Nanobody substitutions against an Arthrobacter YdhG-like protein

The target is a YdhG-like domain-containing protein from Arthrobacter, and the sequence used here may be just one domain of it. Its site combines helical surface with a loop and the strand that follows.

Target sequence: MADTIDEYIGALDEGLKEAAAKARRVIDAGLPEAESRMWHGHPVWFLDGEPVALLKAYSKYVTFGLWKGQQIKDPSGKLEAGSRRMASVKLASEQYVDEQLFADWLRQARELEQES

Starting nanobody (VHH): QVQLVESGGGLVQAGGSLRLSCAASGRTVSFAVMAWFRQAPGKEREFVAAVTDDGFTVYADSVKGRFTISRDNAKNTVFLQMNSLKPEDTAVYYCAAFESYGTRGSRNRLAYWGQGTQVTVSS

Predicted starting complex, target first:
Amino acid sequence: MADTIDEYIGALDEGLKEAAAKARRVIDAGLPEAESRMWHGHPVWFLDGEPVALLKAYSKYVTFGLWKGQQIKDPSGKLEAGSRRMASVKLASEQYVDEQLFADWLRQARELEQES
Amino acid sequence: QVQLVESGGGLVQAGGSLRLSCAASGRTVSFAVMAWFRQAPGKEREFVAAVTDDGFTVYADSVKGRFTISRDNAKNTVFLQMNSLKPEDTAVYYCAAFESYGTRGSRNRLAYWGQGTQVTVSS
């Protein structure tokens, strides 16, 4: 359906669109060197060909996910562990986008990719 | 073709301030994410700060509250105001610009890097 990240976000309902747009801006700023594209039907950010971060919209929230999220130190407790090494946070509106916290998670994600 | 030229580096005592500038030349990069990275001897290049085309800023934890990134799109320039400098801020500071373009349903990024400017903070 959506061929670009802009189209994907633009197609969301207004509250989720604002959350996704704000999250996308934080990810673009935190991983400015990353390639980003639609992959498996939603936005994904890659460092050196490895997937690092994603956004995926559902009916009531947008998920901001990190492929190595379980290895990220998160004193806030907001990252919820998923399958394998992943962790994510659900964004029901733009107020859920904690810019400084997310930027710290993204910094750690970059460092984890550099350790490999 | 985009060239990035950093200026404003130098030697400063701990607690002091420096203001780095990065002028972009060639075609306009007003839609790029502009960023500063730094690299100390023997270390990996480290993200410092970034600013989006519409002014949203992100900082590394180690510089938050001390450094301020800003941009002047009319002059195609990005700045890094560095206050309360510490010896561990000693590094070569690189300006970078990251643009996106799409091909066949994907969006690639083009990266442009400056040659760097040395910042040395003495104790």
């Amino acid at each position: 359906m959506a061929d670009t990240i802009d189209e994907y976000i633009g197609a969301l309902d207004e509250g989720l669109k604002e959350a996704a747009a704000k999250a996308r801006r934080v990810i673009d700023a935190g991983l400015p060197e990353a390639e980003s594209r639609m992959w498996h039907g939603h936005p994904v950010w890659f460092l050196d060909g490895e997937p690092v971060a994603l956004l995926k919209a559902y009916s009531k929230y947008v998920t901001f996910g990190l492929w190595k999220g379980q290895q990220i130190k998160d004193p806030s407790g907001k990252l919820e562990a998923g399958s394998r090494r992943m962790a994510s946070v659900k964004l029901a509106s733009e107020q859920y986008v904690d810019e400084q916290l997310f930027a710290d998670w993204l910094r750690q994600a970059r460092e984890l990719e550099q350790e490999s | 073709q985009v060239q990035l030229v950093e200026s404003g580096g130098g030697l400063v005592q701990a607690g002091g301030s420096l203001r780095l500038s990065c002028a972009a030349s060639g075609r306009t990069v007003s839609f790029a994410v502009m960023a500063w990275f730094r690299q100390a001897p023997g270390k990996e290049r480290e993200f410092v700060a970034a600013v989006t085309d519409d002014g949203f800023t992100v900082y590394a934890d180690s510089v938050k509250g001390r450094f301020t990134i800003s941009r002047d799109n009319a002059k195609n320039t990005v700045f890094l105001q560095m206050n309360s400098l510490k010896p561990e801020d000693t590094a070569v500071y690189y300006c970078a610009a990251f643009e996106s373009y799409g091909t066949r349903g994907s969006r690639n990024r083009l990266a442009y890097w400056g040659q760097g400017t040395q910042v040395t903070v003495s104790s």

Residues are numbered sequentially along each chain, not by an antibody scheme. All structures and outcomes described here are computed, and none is measured.

At the start, the binder's CDR2 residues Ala50, Phe56 and Val58 gather around target Ala29, while its Phe37, Phe47 and Phe98 meet target Pro32. In CDR3, Arg107 and Arg109 pair with target Asp6 and Asp28, respectively. Each candidate is made from the best design so far and compared with it.

The candidate p.Asp54Trp/p.Phe98Tyr is predicted to diminish binding sharply. Beforehand, binder Asp54 in CDR2 only grazes target Arg25, and Phe98 in CDR3 rests against target Pro32 and Glu33. The variant cannot be placed reliably, so the effects of the bulky indole and the added hydroxyl cannot be separated.

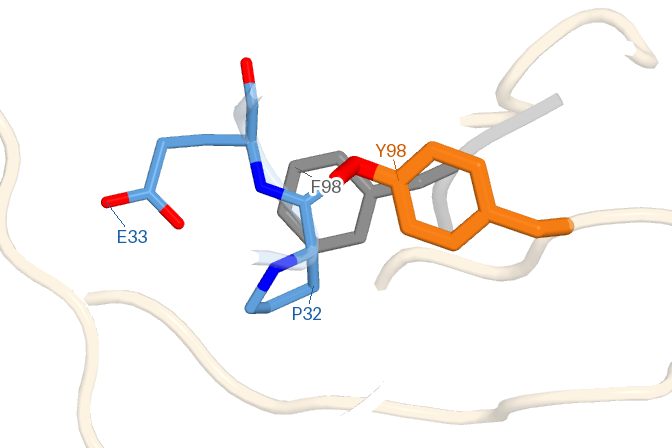
The p.Phe98Tyr substitution near target Pro32 and Glu33, with the old side chain gray, the new one orange and target residues blue. Here and below, any dashes link polar atoms that lie close in one sampled model; the text goes by what most predictions agree on, which may be fewer bonds.

With p.Ala50Tyr/p.Asn108His, predicted binding falls steeply. Binder Ala50 sits against target Ala29, and Asn108 in CDR3 brushes target Glu35. No dependable pose emerges afterwards. A tyrosine may be too large for the space a methyl group fills, but the histidine could also contribute.

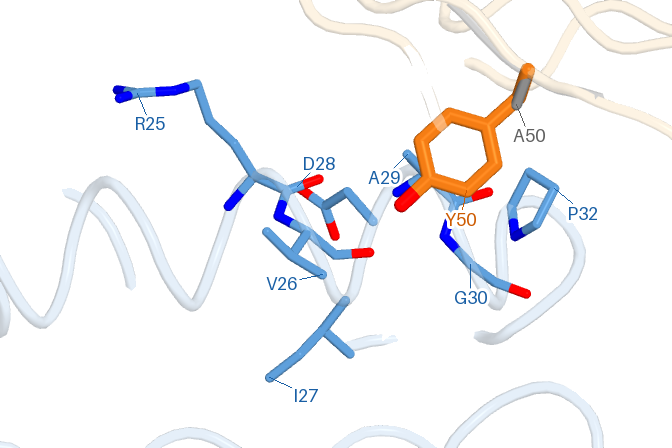
The p.Ala50Tyr substitution, overlaid on the earlier pose, beside target residues Arg25 to Gly30 and Pro32.

The pair p.Phe56Tyr/p.Arg109Tyr is also predicted to diminish binding greatly. Binder Phe56 lies across target Arg25, Val26, Ala29 and Glu99. Binder Arg109 forms a salt bridge with target Asp28 and a hydrogen bond to the Pro32 backbone. Both well-connected positions change at once, and the variant's placement is uncertain.

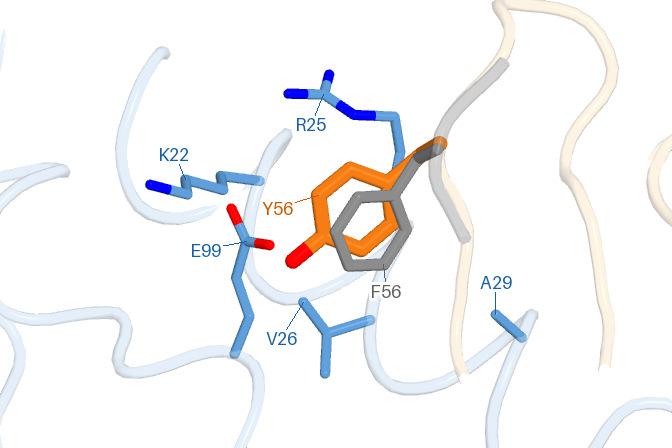
The p.Phe56Tyr substitution among target Arg25, Val26, Ala29 and Glu99.

For p.Arg104His/p.Asn108Lys, both in CDR3, the prediction is a boost in binding. Binder position 104 has no lasting target contact with either side chain, whereas Lys108 lies along target Glu35, which asparagine only skims. Binder Ser106 gains a hydrogen bond to Glu35 and binder Arg107 a salt bridge to target Asp28, while binder Val33 meets target Pro32 and Phe47 leaves it. A long, positive side chain plausibly suits this acidic neighbor, though neither substitution is tested alone. Both are carried forward.

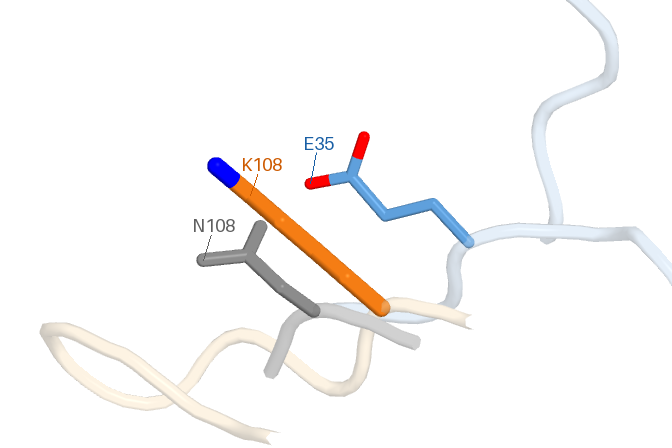
The p.Asn108Lys substitution next to target Glu35.

The conservative p.Arg109Lys is predicted to diminish binding. Lysine keeps the hydrogen bond to the target's Pro32 backbone but leans on target Ala34 instead of Glu33. Elsewhere, binder Arg107 loses its salt bridge to Asp28 and Lys108 comes off Glu35, despite some new framework and CDR2 contacts. Positive charge alone seems insufficient here, and arginine's shape may help arrange CDR3.

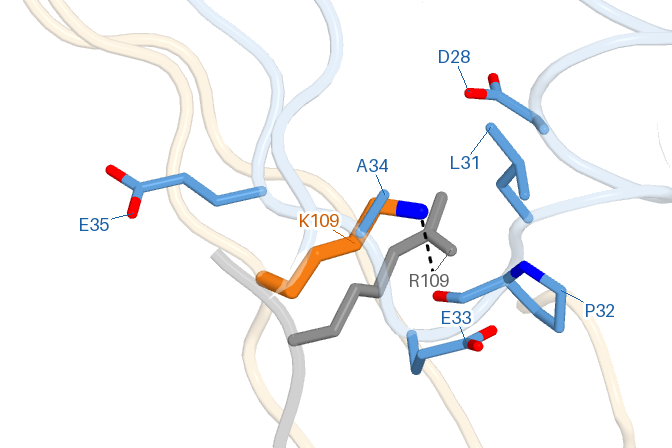
The p.Arg109Lys substitution beside target Asp28 and residues Leu31 to Glu35.

Predicted binding drops heavily with p.Phe56Asn. The binder gives up the ring covering target Arg25, Val26, Ala29 and Glu99, and no credible pose is found. A small polar amide is probably a poor cover for the nonpolar valine and alanine.

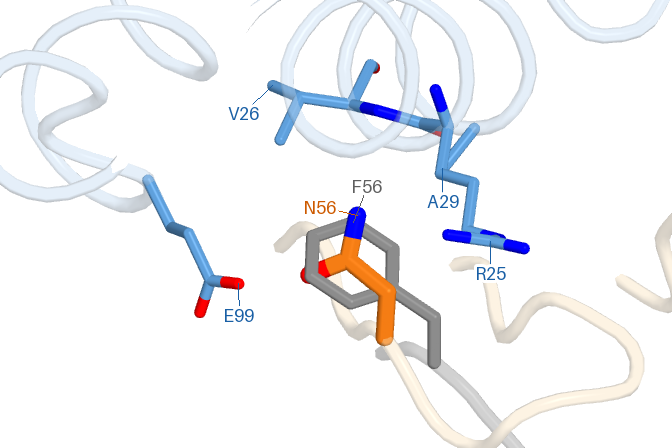
The p.Phe56Asn substitution facing target Arg25, Val26, Ala29 and Glu99.

The substitution p.Lys108Leu leaves predicted binding about the same. Leucine rests on target Glu35 as lysine does. Binder Ser106 loses its hydrogen bond, while Phe47 regains target Pro32. This suggests that side-chain contact matters more than charge at binder position 108. Lys108 stays.

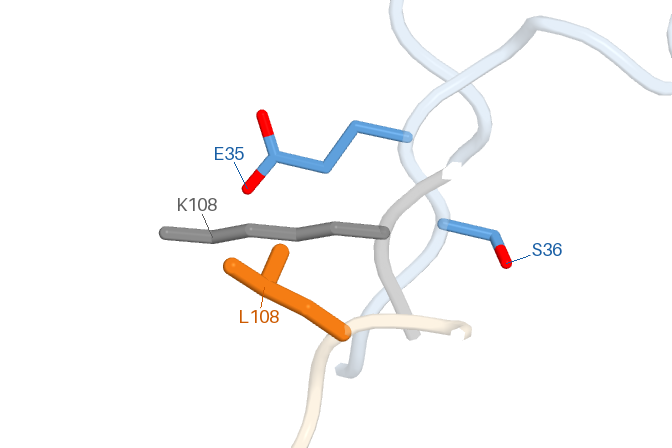
The p.Lys108Leu substitution near target Glu35 and Ser36.

On its own, p.Phe56Tyr is predicted to diminish binding severely. Adding just a hydroxyl to the binder's ring over target Val26 and Ala29 leaves the complex without a trustworthy pose. The group may be crowded or costly to bury. This substitution could be enough to explain the earlier result with p.Phe56Tyr/p.Arg109Tyr.

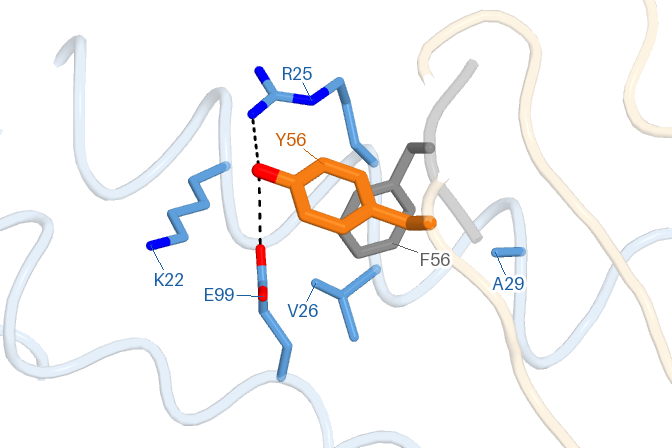
The p.Phe56Tyr substitution with target Lys22, Arg25, Val26, Ala29 and Glu99.

A large predicted boost in binding comes with p.Phe98Lys. Where the binder's phenylalanine leans on target Pro32 and Glu33, lysine forms a salt bridge with target Asp28 and a hydrogen bond to the Ala34 backbone. Its flexible chain and terminal amine appear well suited to reaching these oxygen atoms.

The pose also shifts. Binder Phe37 now meets target Pro32 and Glu33, Phe56 moves off target Arg25, and binder Asp61 is no longer close to the like-charged target Asp104. The gain may therefore reflect the new fit as well as the new bonds. Lys98 joins the best design so far.

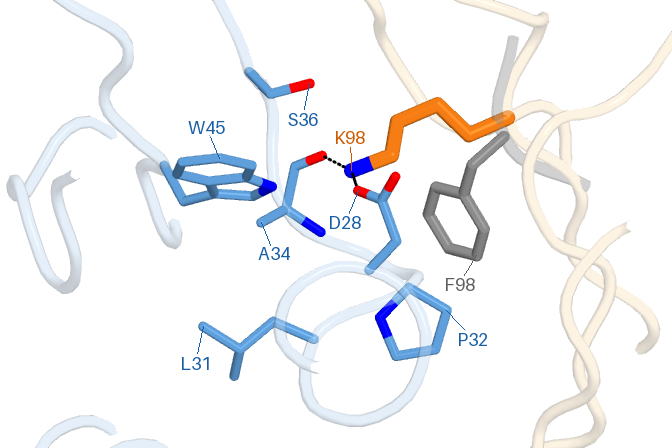
The p.Phe98Lys substitution, with the old binder overlaid on the new pose, near target Asp28, Pro32, Ala34 and Trp45.

With p.Asp54Glu, predicted binding is essentially unchanged. In the shifted pose, binder Asp54 forms a salt bridge with target Arg25, and the longer glutamate does the same, although binder Thr52 loses touch with that arginine. Either acid seems able to reach the flexible partner, and Asp54 is retained.

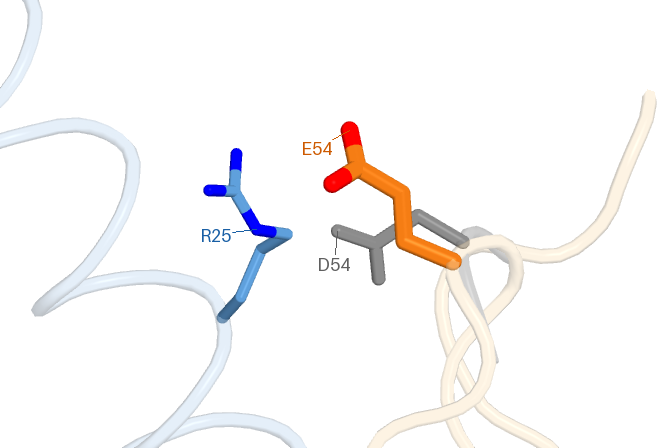
The p.Asp54Glu substitution opposite target Arg25.

The CDR1 substitution p.Ala32Gly makes little difference to predicted binding. Binder Ala32 has only marginal contact with target Asp28, and glycine has no consistent contact at all. The methyl group apparently contributes little, and the candidate is not adopted.

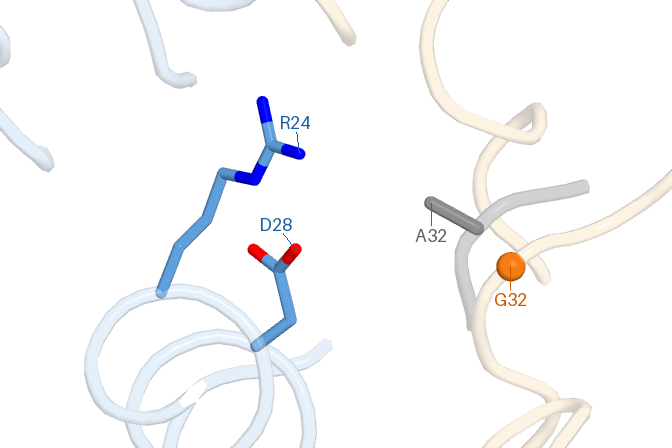
The p.Ala32Gly substitution near target Arg24 and Asp28.

Together, p.Ala50Val/p.Phe56Tyr are predicted to diminish binding by a wide margin. Binder Val50 keeps target Ala29 but loses Pro32. Tyr56 covers the same target residues as phenylalanine, plus Arg25. Farther away, binder Tyr101 loses its contact with target Arg24 and its hydrogen bond to Asp28. The result agrees with the other Tyr56 candidates, so valine's own effect remains unknown.

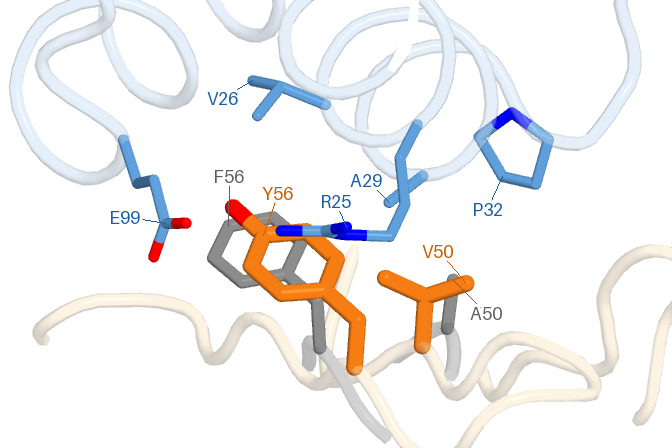
The p.Ala50Val/p.Phe56Tyr substitutions among target Arg25, Val26, Ala29, Pro32 and Glu99.

In CDR3, p.Leu110Tyr brings a steep predicted loss of binding. Binder Leu110 lies against target Glu35, and with tyrosine no settled arrangement is obtained. The larger, rigid ring may not fit where the target's loop runs into its strand.

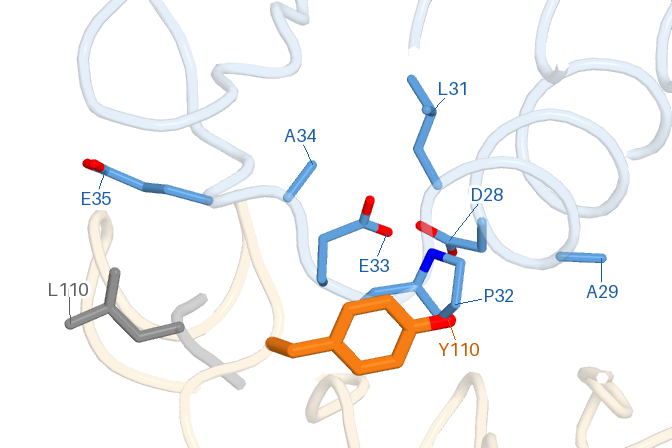
The p.Leu110Tyr substitution, overlaid on the earlier pose, beside target Asp28, Ala29 and residues Leu31 to Glu35.

The candidate p.Tyr101Phe/p.Arg107Phe is predicted to diminish binding strongly. Binder Tyr101 in CDR3 nestles among target Ile5, Asp6, Arg24, Asp28 and Ser36, hydrogen bonding to the last two. Phe101 merely grazes Asp6. Binder position 107 exchanges a salt bridge with target Asp3 for contact with Glu35 and Arg37. The hydroxyl may anchor the ring, but the lost charge could matter too.

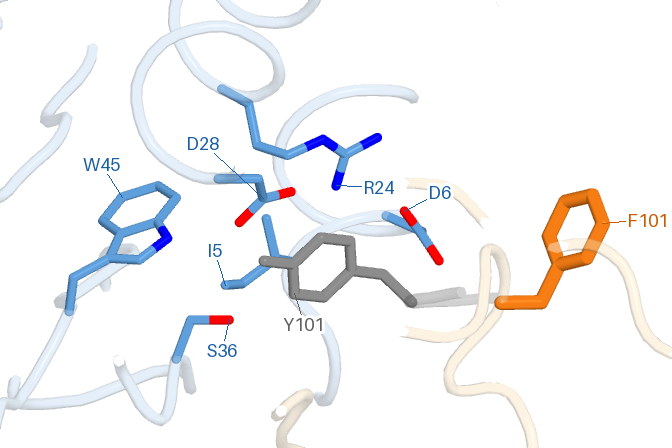
The p.Tyr101Phe substitution with target Ile5, Asp6, Arg24, Asp28, Ser36 and Trp45.

Binding is predicted to diminish drastically with p.Lys98Ile. Isoleucine can supply neither the salt bridge to target Asp28 nor the hydrogen bond to the Ala34 backbone, and the binder's position becomes uncertain. This supports the inference that the amine is what makes lysine valuable here.

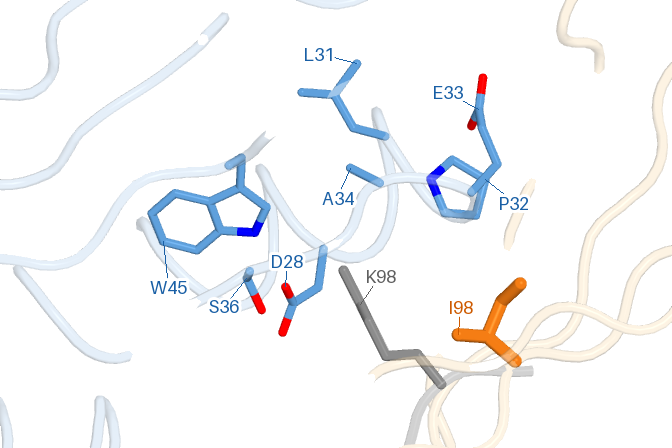
The p.Lys98Ile substitution near target Asp28, Pro32, Ala34 and Trp45.

For p.Tyr101His, predicted binding diminishes. Like phenylalanine, histidine at this binder position keeps only a faint contact with target Asp6. Although it can form hydrogen bonds, it is probably too short to reach target Asp28 and Ser36 as tyrosine does.

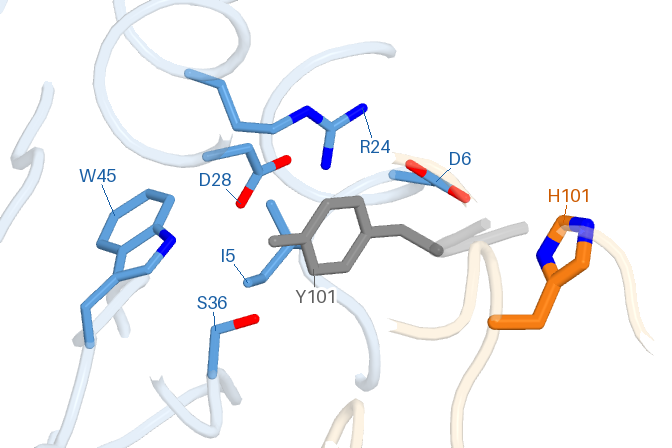
The p.Tyr101His substitution among target Ile5, Asp6, Arg24, Asp28 and Ser36.

The combination p.Arg109Glu/p.Leu110Tyr is predicted to diminish binding substantially. In the best design so far, binder Arg109 pairs backbone to backbone with target Ser36, and Leu110 touches target Glu35. The variant yields no convincing pose. Another acid might be unwelcome on this acidic surface, but Tyr110 alone already gives a similar result.

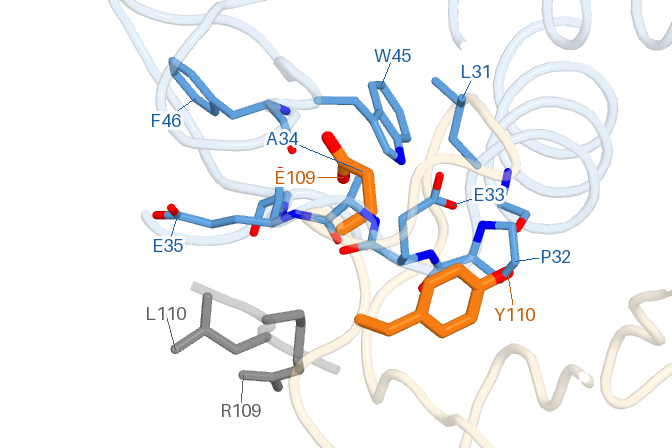
The p.Arg109Glu/p.Leu110Tyr substitutions, overlaid on the earlier pose, near target Asp28, residues Leu31 to Ser36, and Trp45.

The substitution p.Leu110Gly is predicted to boost binding. Glycine gives up the binder's firm contact with target Glu35 and only skims Ala34 and Glu35. Elsewhere, binder Val33 gains target Ala29, Phe56 reaches target Gln100, and the Thr57 backbone hydrogen bonds to Gln100, while Asp54 loses its salt bridge to Arg25. Removing bulk may let the binder settle more comfortably, which would also fit the tyrosine result. Gly110 is carried forward.

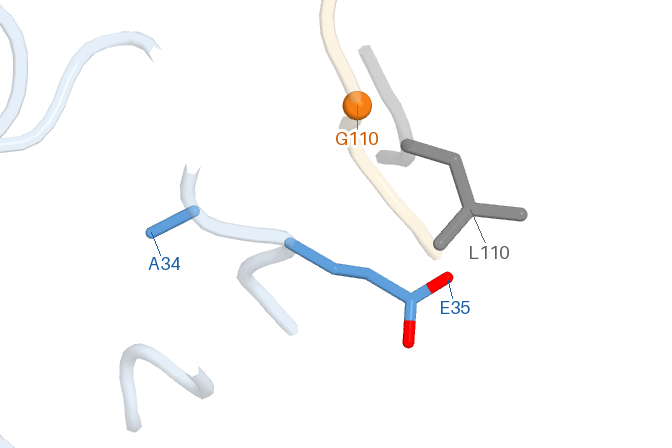
The p.Leu110Gly substitution beside target Ala34 and Glu35.

With p.Phe56His, predicted binding diminishes markedly. Histidine gains a hydrogen bond to target Glu99 and contact with Val26, but leaves Ala29 and Gln100. The binder's Thr57 also loses its hydrogen bond to Gln100. As with asparagine and tyrosine, a more polar group seems a poor replacement for the plain phenyl ring.

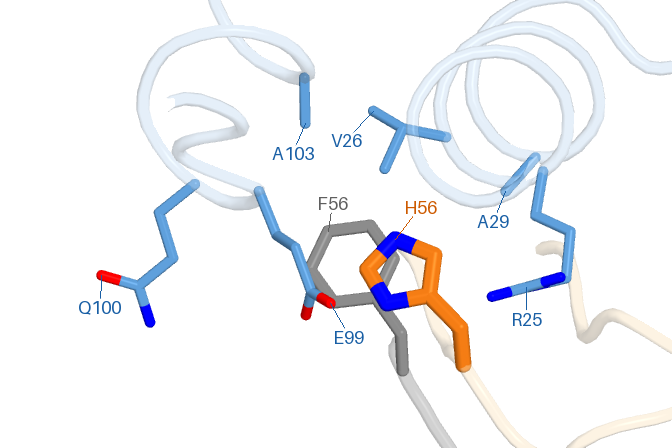
The p.Phe56His substitution among target Val26, Ala29, Glu99 and Gln100.

The best design overall carries p.Phe98Lys/p.Arg104His/p.Asn108Lys/p.Leu110Gly, all in CDR3. It is predicted to bind far better than the starting nanobody, and its interface is modelled with confidence.

Final sequence: QVQLVESGGGLVQAGGSLRLSCAASGRTVSFAVMAWFRQAPGKEREFVAAVTDDGFTVYADSVKGRFTISRDNAKNTVFLQMNSLKPEDTAVYYCAAKESYGTHGSRKRGAYWGQGTQVTVSS

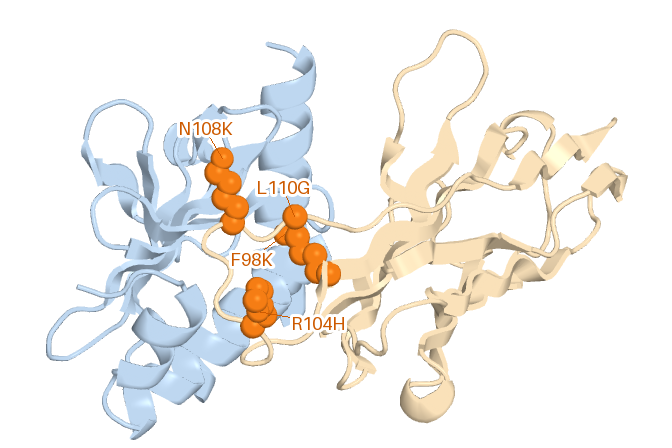
The whole final complex, with the target pale blue, the binder pale orange and side chains that differ from the start shown as orange spheres.

The predictions favor a binder that supplies polar partners to target Asp28 and nonpolar cover to target Ala29 and Pro32. Around Asp28, they favor lysine at binder position 98, which also reaches the Ala34 backbone, and tyrosine at 101, whose ring lies against target Arg24 and Arg25. Over Ala29, they favor phenylalanine at binder position 56, supported by Val33, Ala50 and Val58. The binder's framework residues Phe37 and Phe47 cover Pro32, and at the edges its Asp53 and Asp61 pair with target Arg25 and Arg107, respectively.

Along the target's strand, the predictions favor glycine at binder position 110 and accept lysine or leucine at 108. Arginine is preferred to lysine at 109, although that comparison predates the shift in pose. Binder positions 32 and 54 tolerate the small changes tried. The things to avoid are polar replacements for Phe56, loss of the amine at 98, a shorter ring system at 101 and extra bulk at 110.